# Editing a minibinder against low molecular weight phosphotyrosine protein phosphatase

A surface that mixes aromatic and aliphatic side chains with amides and charges poses a double problem: a binder must cover the nonpolar groups without stranding the polar ones away from water. A 93-residue minibinder faced such a site on vertebrate low molecular weight phosphotyrosine protein phosphatase.

Target sequence: MKRRVLFVCFGNTCRSPMAEAIFKKLVAERGISDQWDADSAGTSNFALGCQPDNRALGCLARHGLSSNHRGRQITKSDFMEFDYIFCMDTRNLSLLEQFSKDFVNAKAHPLLLGSLDPHEELIISDPFNGGSREYERAYEQCLRCIQAFLSTHS

Starting binder: MNELIKKILEKMQKRFGIKQSEAQRELLKVLEEFLEENGIEELSEEELDFLVQNAMEAYGTAEFTLSKIIEDKEEIKKRVKEIVKEHLKKLLQ

Here is the predicted structure of the unmutated complex.
């Protein structure tokens, strides 16, 4: 039986699909794909059915990764079905906490992914209006946090 | 006006590709109405980026919040439009 991790950002086009791809790569490299499953979602509905941002796909490609994710909005059932829900910034967290505060028997509560960062960079900022350096920073932050997560949950 | 809306559409297409979601189309309508209602015909590139970013954030937050308590999608769209326009008007002040 697989443990399930959901990555969440505002649009589900940049940060959360990158985190999902990184997670899937790392569990495959560690030979534990049979123990873990991952997905991503957004708080907004802007990217329903859309592929990730081309710049996020470009960033992933520079690191030898890809994504076939299609954007979706987080739902109540995600809180009942996922073991972990990680979001990227405090705005994500506030919305998710408010959204889920009255859910009975939720399996997961939202946490900042950056809370796991050994470098203590708590916030994984939205790179949308930035350049390639902002996308690379977000990638590196997600990588560090996911590595830390898997090291303590293996 | 037509040039400004064209620039907004181009920014959205660059981010999300040529296939637009319903939410993207609705946001474009909201921005078009807002700009017309407020007589805004020209914006610098920086002003346009600021407007689009704030509108997207307001739209997405409002839709997410209302969708928990309202099931009628048309009512959600109506209320979201009102919320976004009010938010953008406050930014002009």
């Amino acid at each position: 039986m697989k443990r399930r991790v959901l990555f969440v950002c505002f649009g589900n086009t940049c940060r959360s699909p990158m985190a999902e791809a990184i997670f899937k790569k790392l569990v495959a490299e560690r030979g534990i794909s049979d123990q873990w499953d991952a997905d991503s979602a957004g708080t907004s509905n802007f990217a329903l059915g859309c592929q990730p941002d081309n710049r996020a796909l470009g960033c992933l490609a520079r690191h030898g990764l890809s994504s076939n994710h299609r954007g979706r909005q987080i739902t109540k059932s995600d809180f009942m079905e996922f073991d972990y829900i990680f979001c990227m910034d405090t705005r994500n967290l506030s919305l998710l906490e408010q959204f889920s505060k009255d859910f009975v028997n939720a399996k997961a509560h939202p946490l900042l992914l950056g809370s796991l960062d050994p470098h203590e960079e708590l916030i994984i900022s939205d790179p949308f209006n930035g350049g390639s350096r902002e996308y690379e920073r977000a990638y590196e932050q997600c990588l560090r946090c996911i590595q830390a997560f898997l090291s303590t949950h293996s | 006006m037509n040039e400004l809306i064209k620039k907004i559409l181009e920014k959205m297409q660059k981010r999300f590709g040529i296939k637009q979601s319903e939410a993207q189309r609705e946001l474009l309508k909201v921005l078009e109405e807002f700009l017309e209602e407020n007589g805004i015909e020209e914006l610098s590139e920086e002003e346009l980026d600021f407007l689009v970013q704030n509108a997207m954030e307001a739209y997405g937050t409002a839709e997410f919040t209302l969708s928990k308590i309202i099931e009628d999608k048309e009512e959600i769209k109506k209320r979201v439009k009102e919320i976004v326009k009010e938010h953008l008007k406050k930014l002009l002040q």

All structures, and the effect of every edit, were computed predictions rather than measurements. Each variant was built on the running best and compared with it, and edits were carried forward only where stated. Edited residues always belong to the binder.

## E57Q/F64L

In helix 3, Glu57 formed a salt bridge with target Arg91, and Phe64 lay against target Thr43, Gln73, Ile74, Leu95 and Phe99. For this binder, E57Q/F64L was predicted to help binding, and it became the running best.

Leu64 kept the same partners, Gln57 met target Phe10, and binder Gln24 and Thr61 gained packing against target Phe46 and Leu95, respectively. Leucine may have let the helix settle better, but neither edit was tested alone.

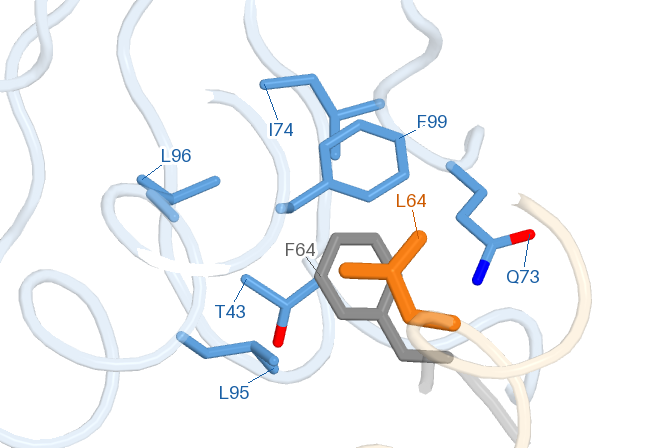
F64L beside target Thr43, Gln73, Ile74, Leu95 and Phe99, with the old side chain gray, the new one orange and target residues blue. Only one of the repeated predictions is pictured each time, with dashes for its possible hydrogen bonds; the discussion ignores those that don't recur across predictions.

## E63L

Glu63, in helix 3, hydrogen-bonded to target Asn45 and Gln73. The E63L variant showed far poorer predicted binding.

Leucine still touched Asn45 but could form neither bond, and binder Gln24 lost its hold on target Phe46. New contacts elsewhere did not compensate, suggesting that the two target amides needed a polar partner.

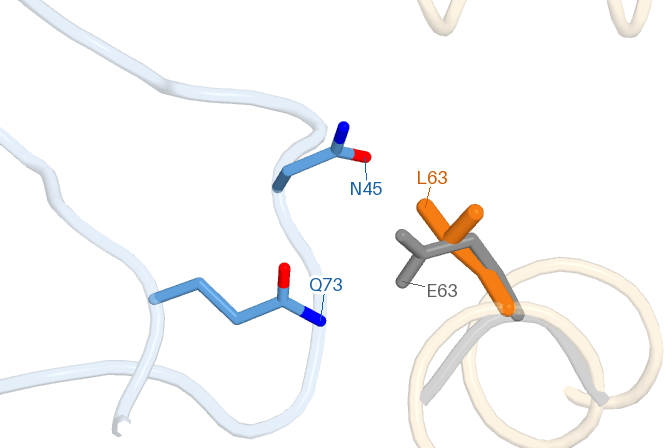
E63L with target Asn45 and Gln73.

## F16I/L27A/E63L

Phe16 (helix 1) touched target Phe46 and Ala47, Leu27 (helix 2) touched Phe46, and Glu63 bonded to target Asn45 and Gln73. With F16I/L27A/E63L, the complex was expected to be far less stable.

No reliable binding arrangement emerged. E63L had already been damaging alone, so the cost of trimming the other two side chains remained unknown.

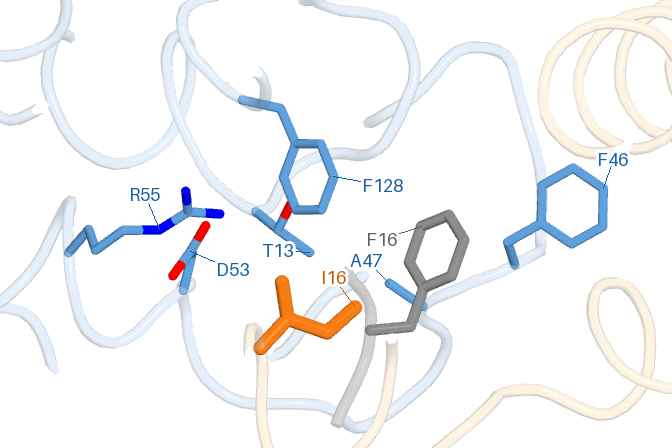
F16I, overlaid on the earlier design's pose, near target Thr13, Phe46, Ala47 and Phe128.

## Q24M/M56Y/L64Q

Gln24 (helix 2) hydrogen-bonded to the backbone of target Phe46, Met56 (helix 3) touched target Phe10 and Phe46, and Leu64 occupied the patch around target Ile74, Leu95 and Phe99. Q24M/M56Y/L64Q amounted to a large downgrade to predicted binding.

The binder could not be placed with confidence. Putting an amide into a largely nonpolar patch was one plausible cause, though not an isolated one.

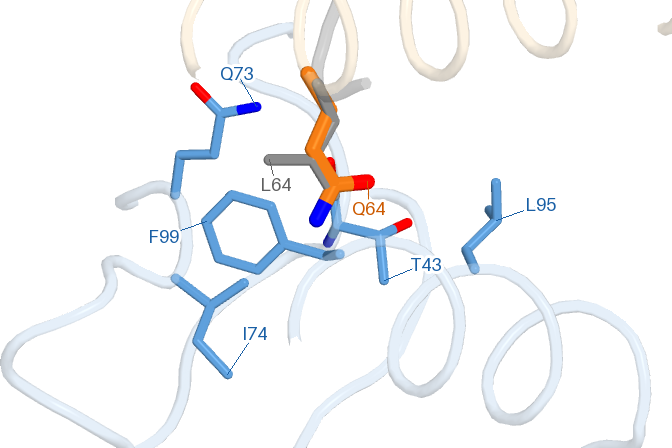
L64Q with target Thr43, Gln73, Ile74, Leu95 and Phe99.

## Q24Y

Gln24 both packed against target Phe46 and bonded to its backbone. As modelled, Q24Y was essentially a non-event for binding.

Tyrosine only grazed Phe46, which suggested that the glutamine's contacts were dispensable.

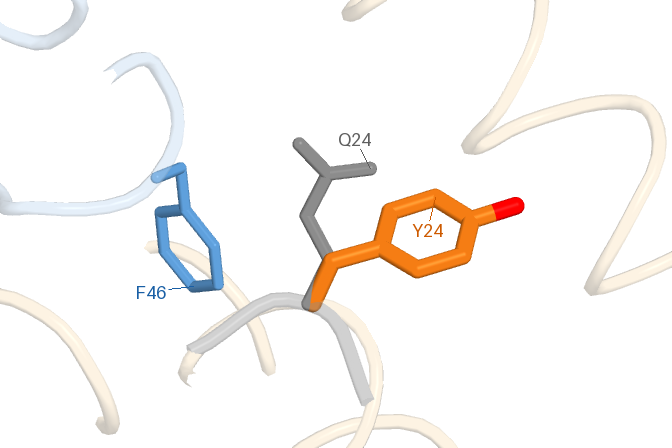
Q24Y beside target Phe46.

## L27I/G60A

Leu27 rested on target Phe46, while Gly60 (helix 3) lay just within reach of target Phe10, Thr43, Ser44 and Phe46. For this binder, L27I/G60A was predicted to hinder binding.

Ile27 retained Phe46 and Ala60 pressed on Phe10 and Ser44, but binder Glu63 lost its bond to target Asn45 and binder Leu64 left target Ile74. The added methyl may have wedged helix 3 outward, although L27I could also have contributed.

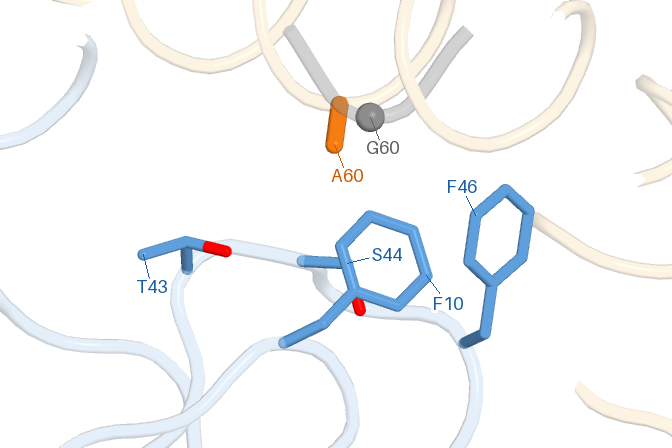
G60A with target Phe10, Thr43, Ser44 and Phe46.

## T65I

Thr65, in helix 3, only brushed target Leu95. The T65I variant showed better predicted binding and became the running best.

Isoleucine packed against target Leu95, Gln98 and Phe99, and binder Lys14 gained contact with target Phe128. The larger, wholly nonpolar side chain probably extended the hydrophobic surface buried beside binder Leu64.

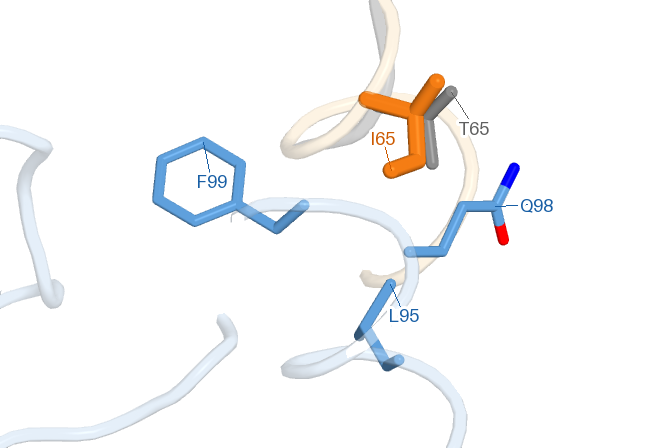
T65I with target Leu95, Gln98 and Phe99.

## A23E/Y59V/I65V

Ala23 (helix 2) touched target Asn45 and Phe46, Tyr59 (helix 3) touched Phe46, and Ile65 covered target Leu95, Gln98 and Phe99. Once the binder acquired A23E/Y59V/I65V, the modelled complex was far less stable.

Glu23 and Val59 kept their partners, but Val65 scarcely reached the target, and binder Gln24 and Met56 stopped packing against Phe46. Thinner nonpolar packing and a new charge beside Phe46 were both possible causes.

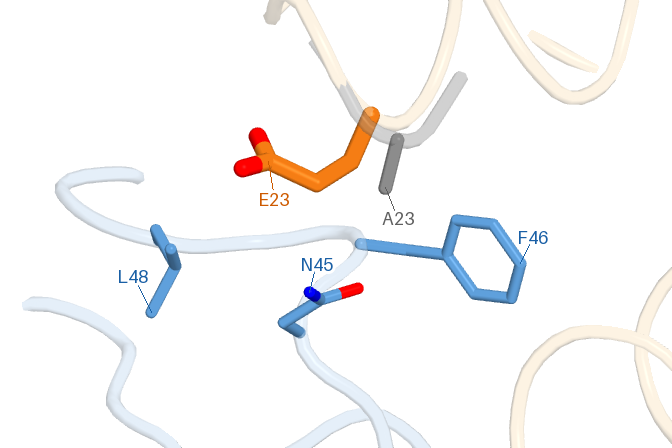
A23E with target Asn45, Phe46 and Leu48.

## A23S/I65E

Ala23 sat against target Asn45 and Phe46, and Ile65 against target Leu95, Gln98 and Phe99. A23S/I65E represented a steep downgrade to computed binding.

Ser23 retained only Phe46 and Glu65 only Leu95, while binder Glu63 lost its bond to target Gln73. A carboxylate probably suited the nonpolar patch poorly, but the serine's share could not be separated.

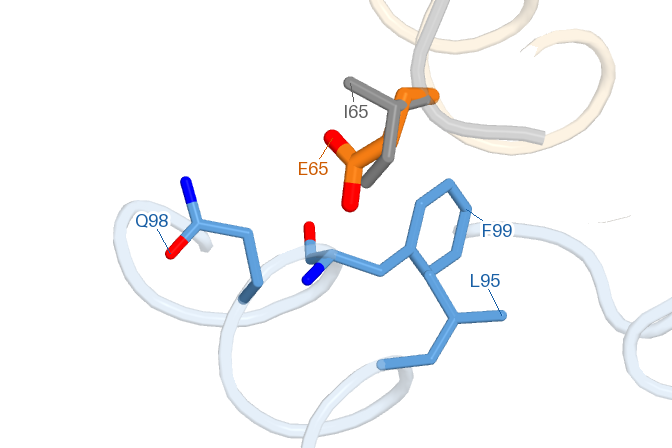
I65E with target Leu95, Gln98 and Phe99.

## A23F

Ala23 offered just a methyl group to target Asn45 and Phe46. Judged by the prediction, A23F was a loss for binding.

Phenylalanine touched both residues, but binder Gln24 lost its backbone bond to Phe46 and binder Arg15 its salt bridge to target Asp126. The ring's bulk may have shifted the binder.

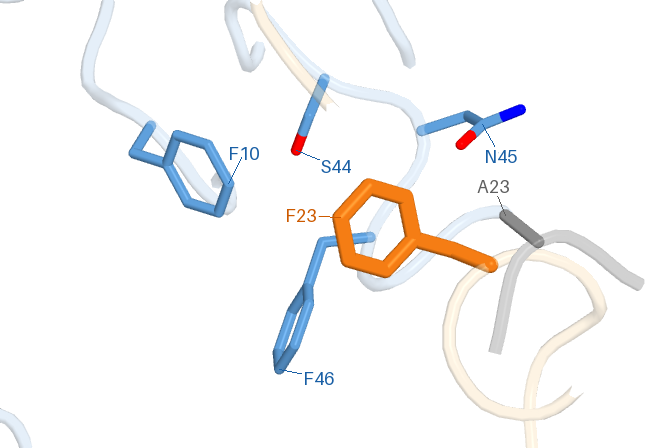
A23F with target Phe10, Ser44, Asn45 and Phe46.

## S21T/K68V/I69Y

Ser21, in a loop, bonded to the backbone of target Phe46. In helix 3, Lys68 touched target Phe99 and Phe103, bonded to the Phe99 backbone and paired with target Asp102, whereas Ile69 had no consistent partner. For this binder, S21T/K68V/I69Y was predicted to help binding, and all three edits entered the running best.

Thr21 kept the hydrogen bond and added packing against target Phe46 and Ala47. Val68 touched only Phe99, and Tyr69 skimmed target Lys101 and Asp102. Threonine's extra methyl offered a plausible explanation, but no variant isolated it.

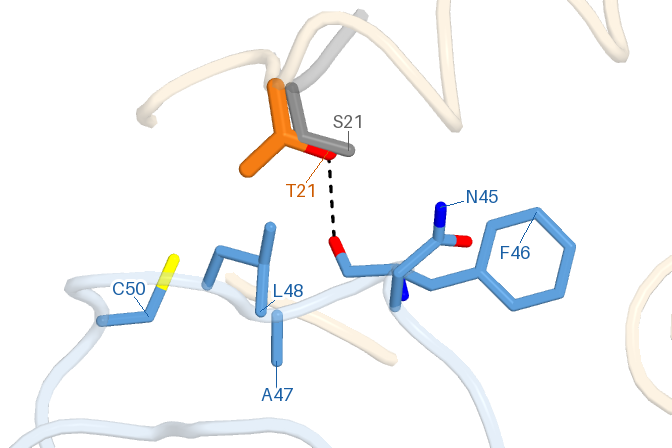
S21T with target Asn45, Phe46, Ala47, Leu48 and Cys50.

## K14E/T61D/V68K

Lys14 (helix 1) lay on target Phe128, while Thr61 and Val68 (helix 3) touched target Leu95 and Phe99, respectively. The K14E/T61D/V68K variant showed roughly unchanged predicted binding.

Glu14 made only marginal contacts. Asp61 and Lys68 formed salt bridges with target Arg91 and Asp102, and Lys68 also bonded to the backbone of target Gln98 and Phe99. These pairings may only have repaid the cost of removing water from the charges.

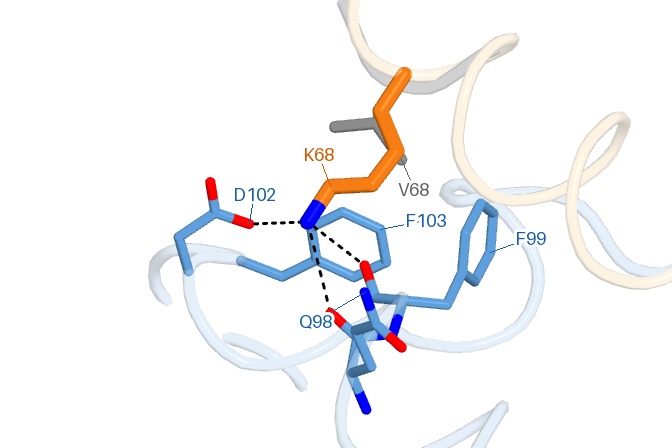
V68K with target Gln98, Phe99, Asp102 and Phe103.

## F16Y/L64H

Phe16 touched target Phe46, and Leu64 sat among target Thr43, Gln73, Ile74, Leu95 and Phe99. With F16Y/L64H, the complex was expected to be much less stable.

Tyr16 added target Thr13 and Ala47. His64 bonded to the Thr43 backbone but left Gln73 and Ile74, and binder Ile65 lost Leu95 and Phe99. As with L64Q, polarity at position 64 was a likely cause, again confounded by another edit.

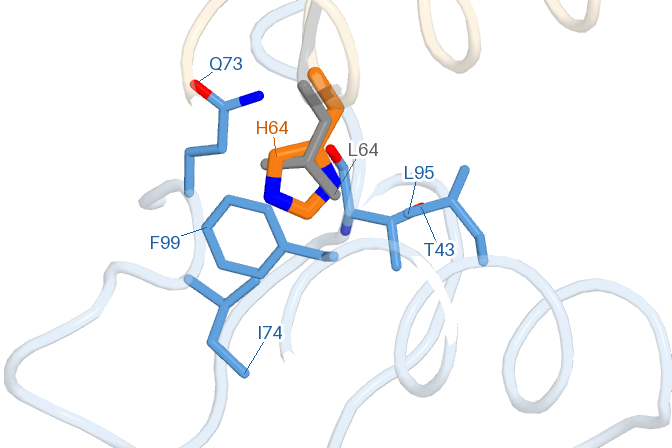
L64H with target Thr43, Gln73, Ile74, Leu95 and Phe99.

## T61D

Thr61 rested against target Leu95. In the prediction, T61D alone was close to a non-event for binding.

Aspartate kept that contact and paired with target Arg91, which also bonded to binder Gln57. Competition from water may explain why these additions brought no clear benefit.

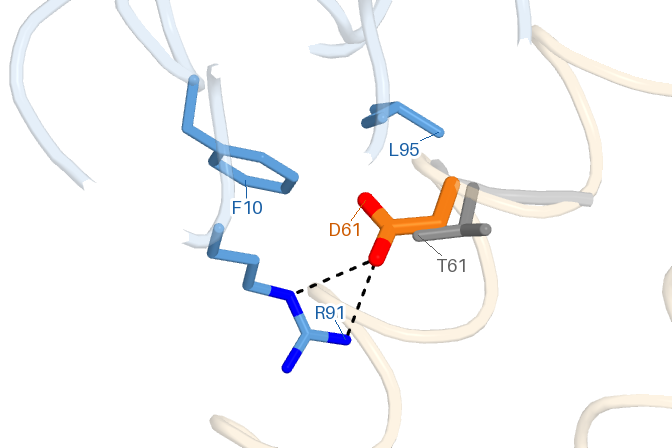
T61D with target Phe10, Arg91 and Leu95.

## Q24T/V68K

Gln24 bonded to and packed against target Phe46, and Val68 touched target Phe99. For this binder, Q24T/V68K was predicted to be about binding-neutral.

Thr24 hardly reached Phe46, while Lys68 regained the Phe99 backbone bond and the salt bridge to target Asp102. Both positions appeared tolerant, consistent with earlier variants.

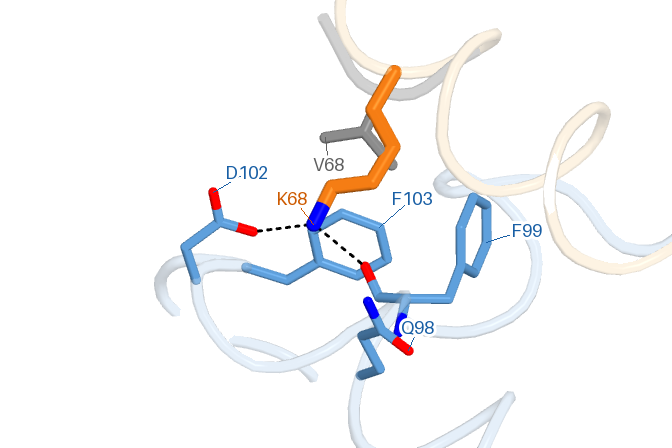
V68K beside target Gln98, Phe99, Asp102 and Phe103.

## Q24T/T61D

Gln24 engaged target Phe46, and Thr61 target Leu95. The Q24T/T61D variant showed essentially unchanged computed binding.

Thr24 again largely withdrew, and Asp61 again paired with target Arg91. Because T61D alone had been neutral, two small effects seemed likelier than large ones cancelling.

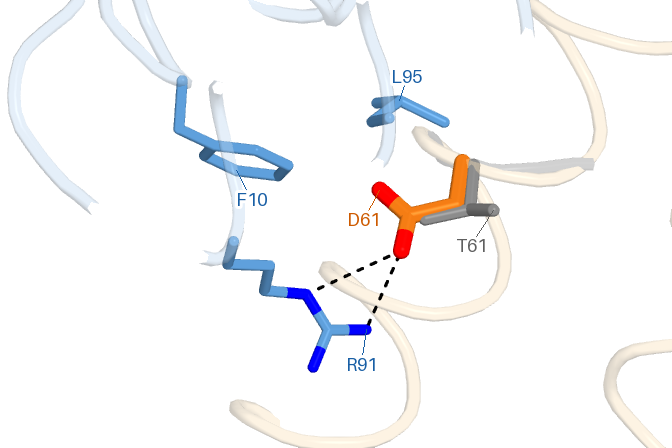
T61D beside target Phe10, Arg91 and Leu95.

## L27V/Q57F/G60M

Leu27 touched target Phe46, Gln57 touched target Phe10, and Gly60 faintly contacted target Thr43, Ser44 and Phe46. As modelled, L27V/Q57F/G60M was a heavy loss for binding.

Val27 kept Phe46, Phe57 lay on target Phe10 and Arg91, and Met60 met Phe10, Ser44 and Phe46, while binder Tyr59 lost Phe46. Crowding at position 60 fitted both this result and that of L27I/G60A, but so did a need for leucine at position 27.

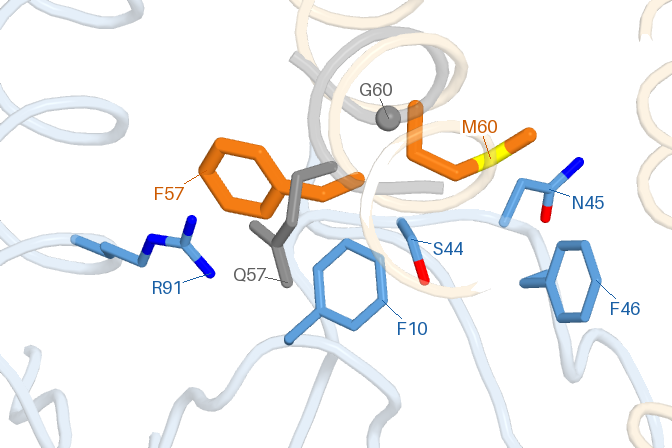
G60M and Q57F with target Phe10, Ser44, Asn45, Phe46 and Arg91.

## A23G/I65F

Ala23 contacted target Asn45 and Phe46, and Ile65 target Leu95, Gln98 and Phe99. A23G/I65F amounted to a downgrade to predicted binding.

Gly23 kept only glancing contacts, and Phe65 packed against Gln98 alone. Either the missing methyl or an ill-fitting ring could have been responsible.

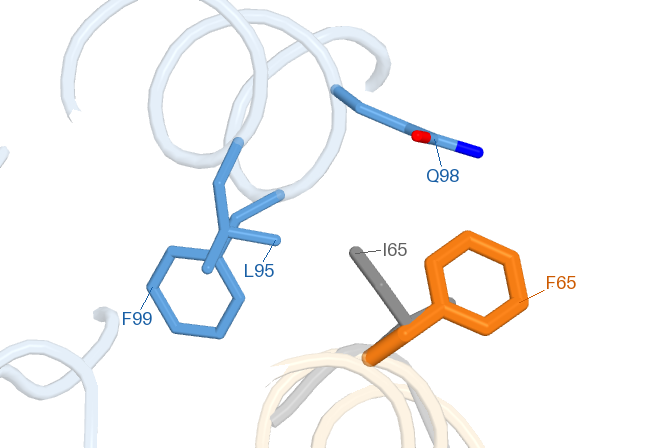
I65F with target Leu95, Gln98 and Phe99.

## S21T/E57Q/F64L/T65I/K68V/I69Y

The overall best design carried these six edits. Its interface was confidently modelled, and its predicted binding was far better than that of the starting binder.

Final sequence: MNELIKKILEKMQKRFGIKQTEAQRELLKVLEEFLEENGIEELSEEELDFLVQNAMQAYGTAELILSVYIEDKEEIKKRVKEIVKEHLKKLLQ

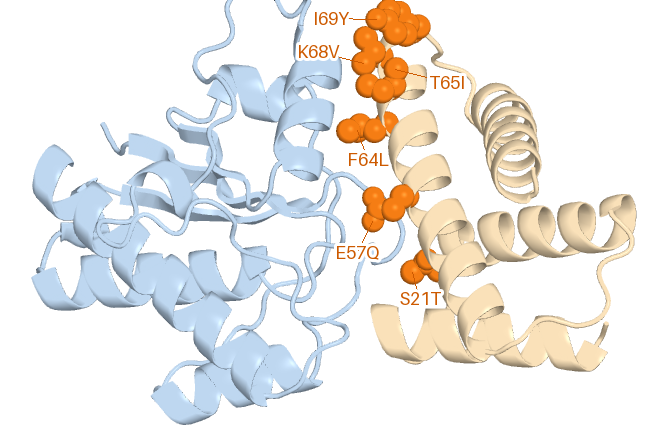
The final complex, with the target pale blue, the binder pale orange and side chains that differ from the start as orange spheres.

## What the target wanted from a binder

The predictions favored close packing at two patches. Target Phe46 was surrounded by binder Phe16, Thr21, Ala23, Leu27 and Tyr59, with threonine supplying both a hydrogen bond and packing, and small alanine preferred at position 23. Target Leu95 and Phe99 were best served by medium-sized aliphatic side chains, binder Leu64 and Ile65. Between the patches, binder Glu63 gave target Asn45 and Gln73 a polar neighbor that leucine could not replace.

Binder positions 24, 61 and 68 tolerated some variation, and salt bridges to target Arg91 or Asp102 brought no evident predicted gain. The predictions disfavored bulk at binder position 23 and loss of hydrogen bonding at 63. Less certainly, because the edits came in combination, they argued against polar residues at 64, a charge or ring at 65, and enlarging Gly60.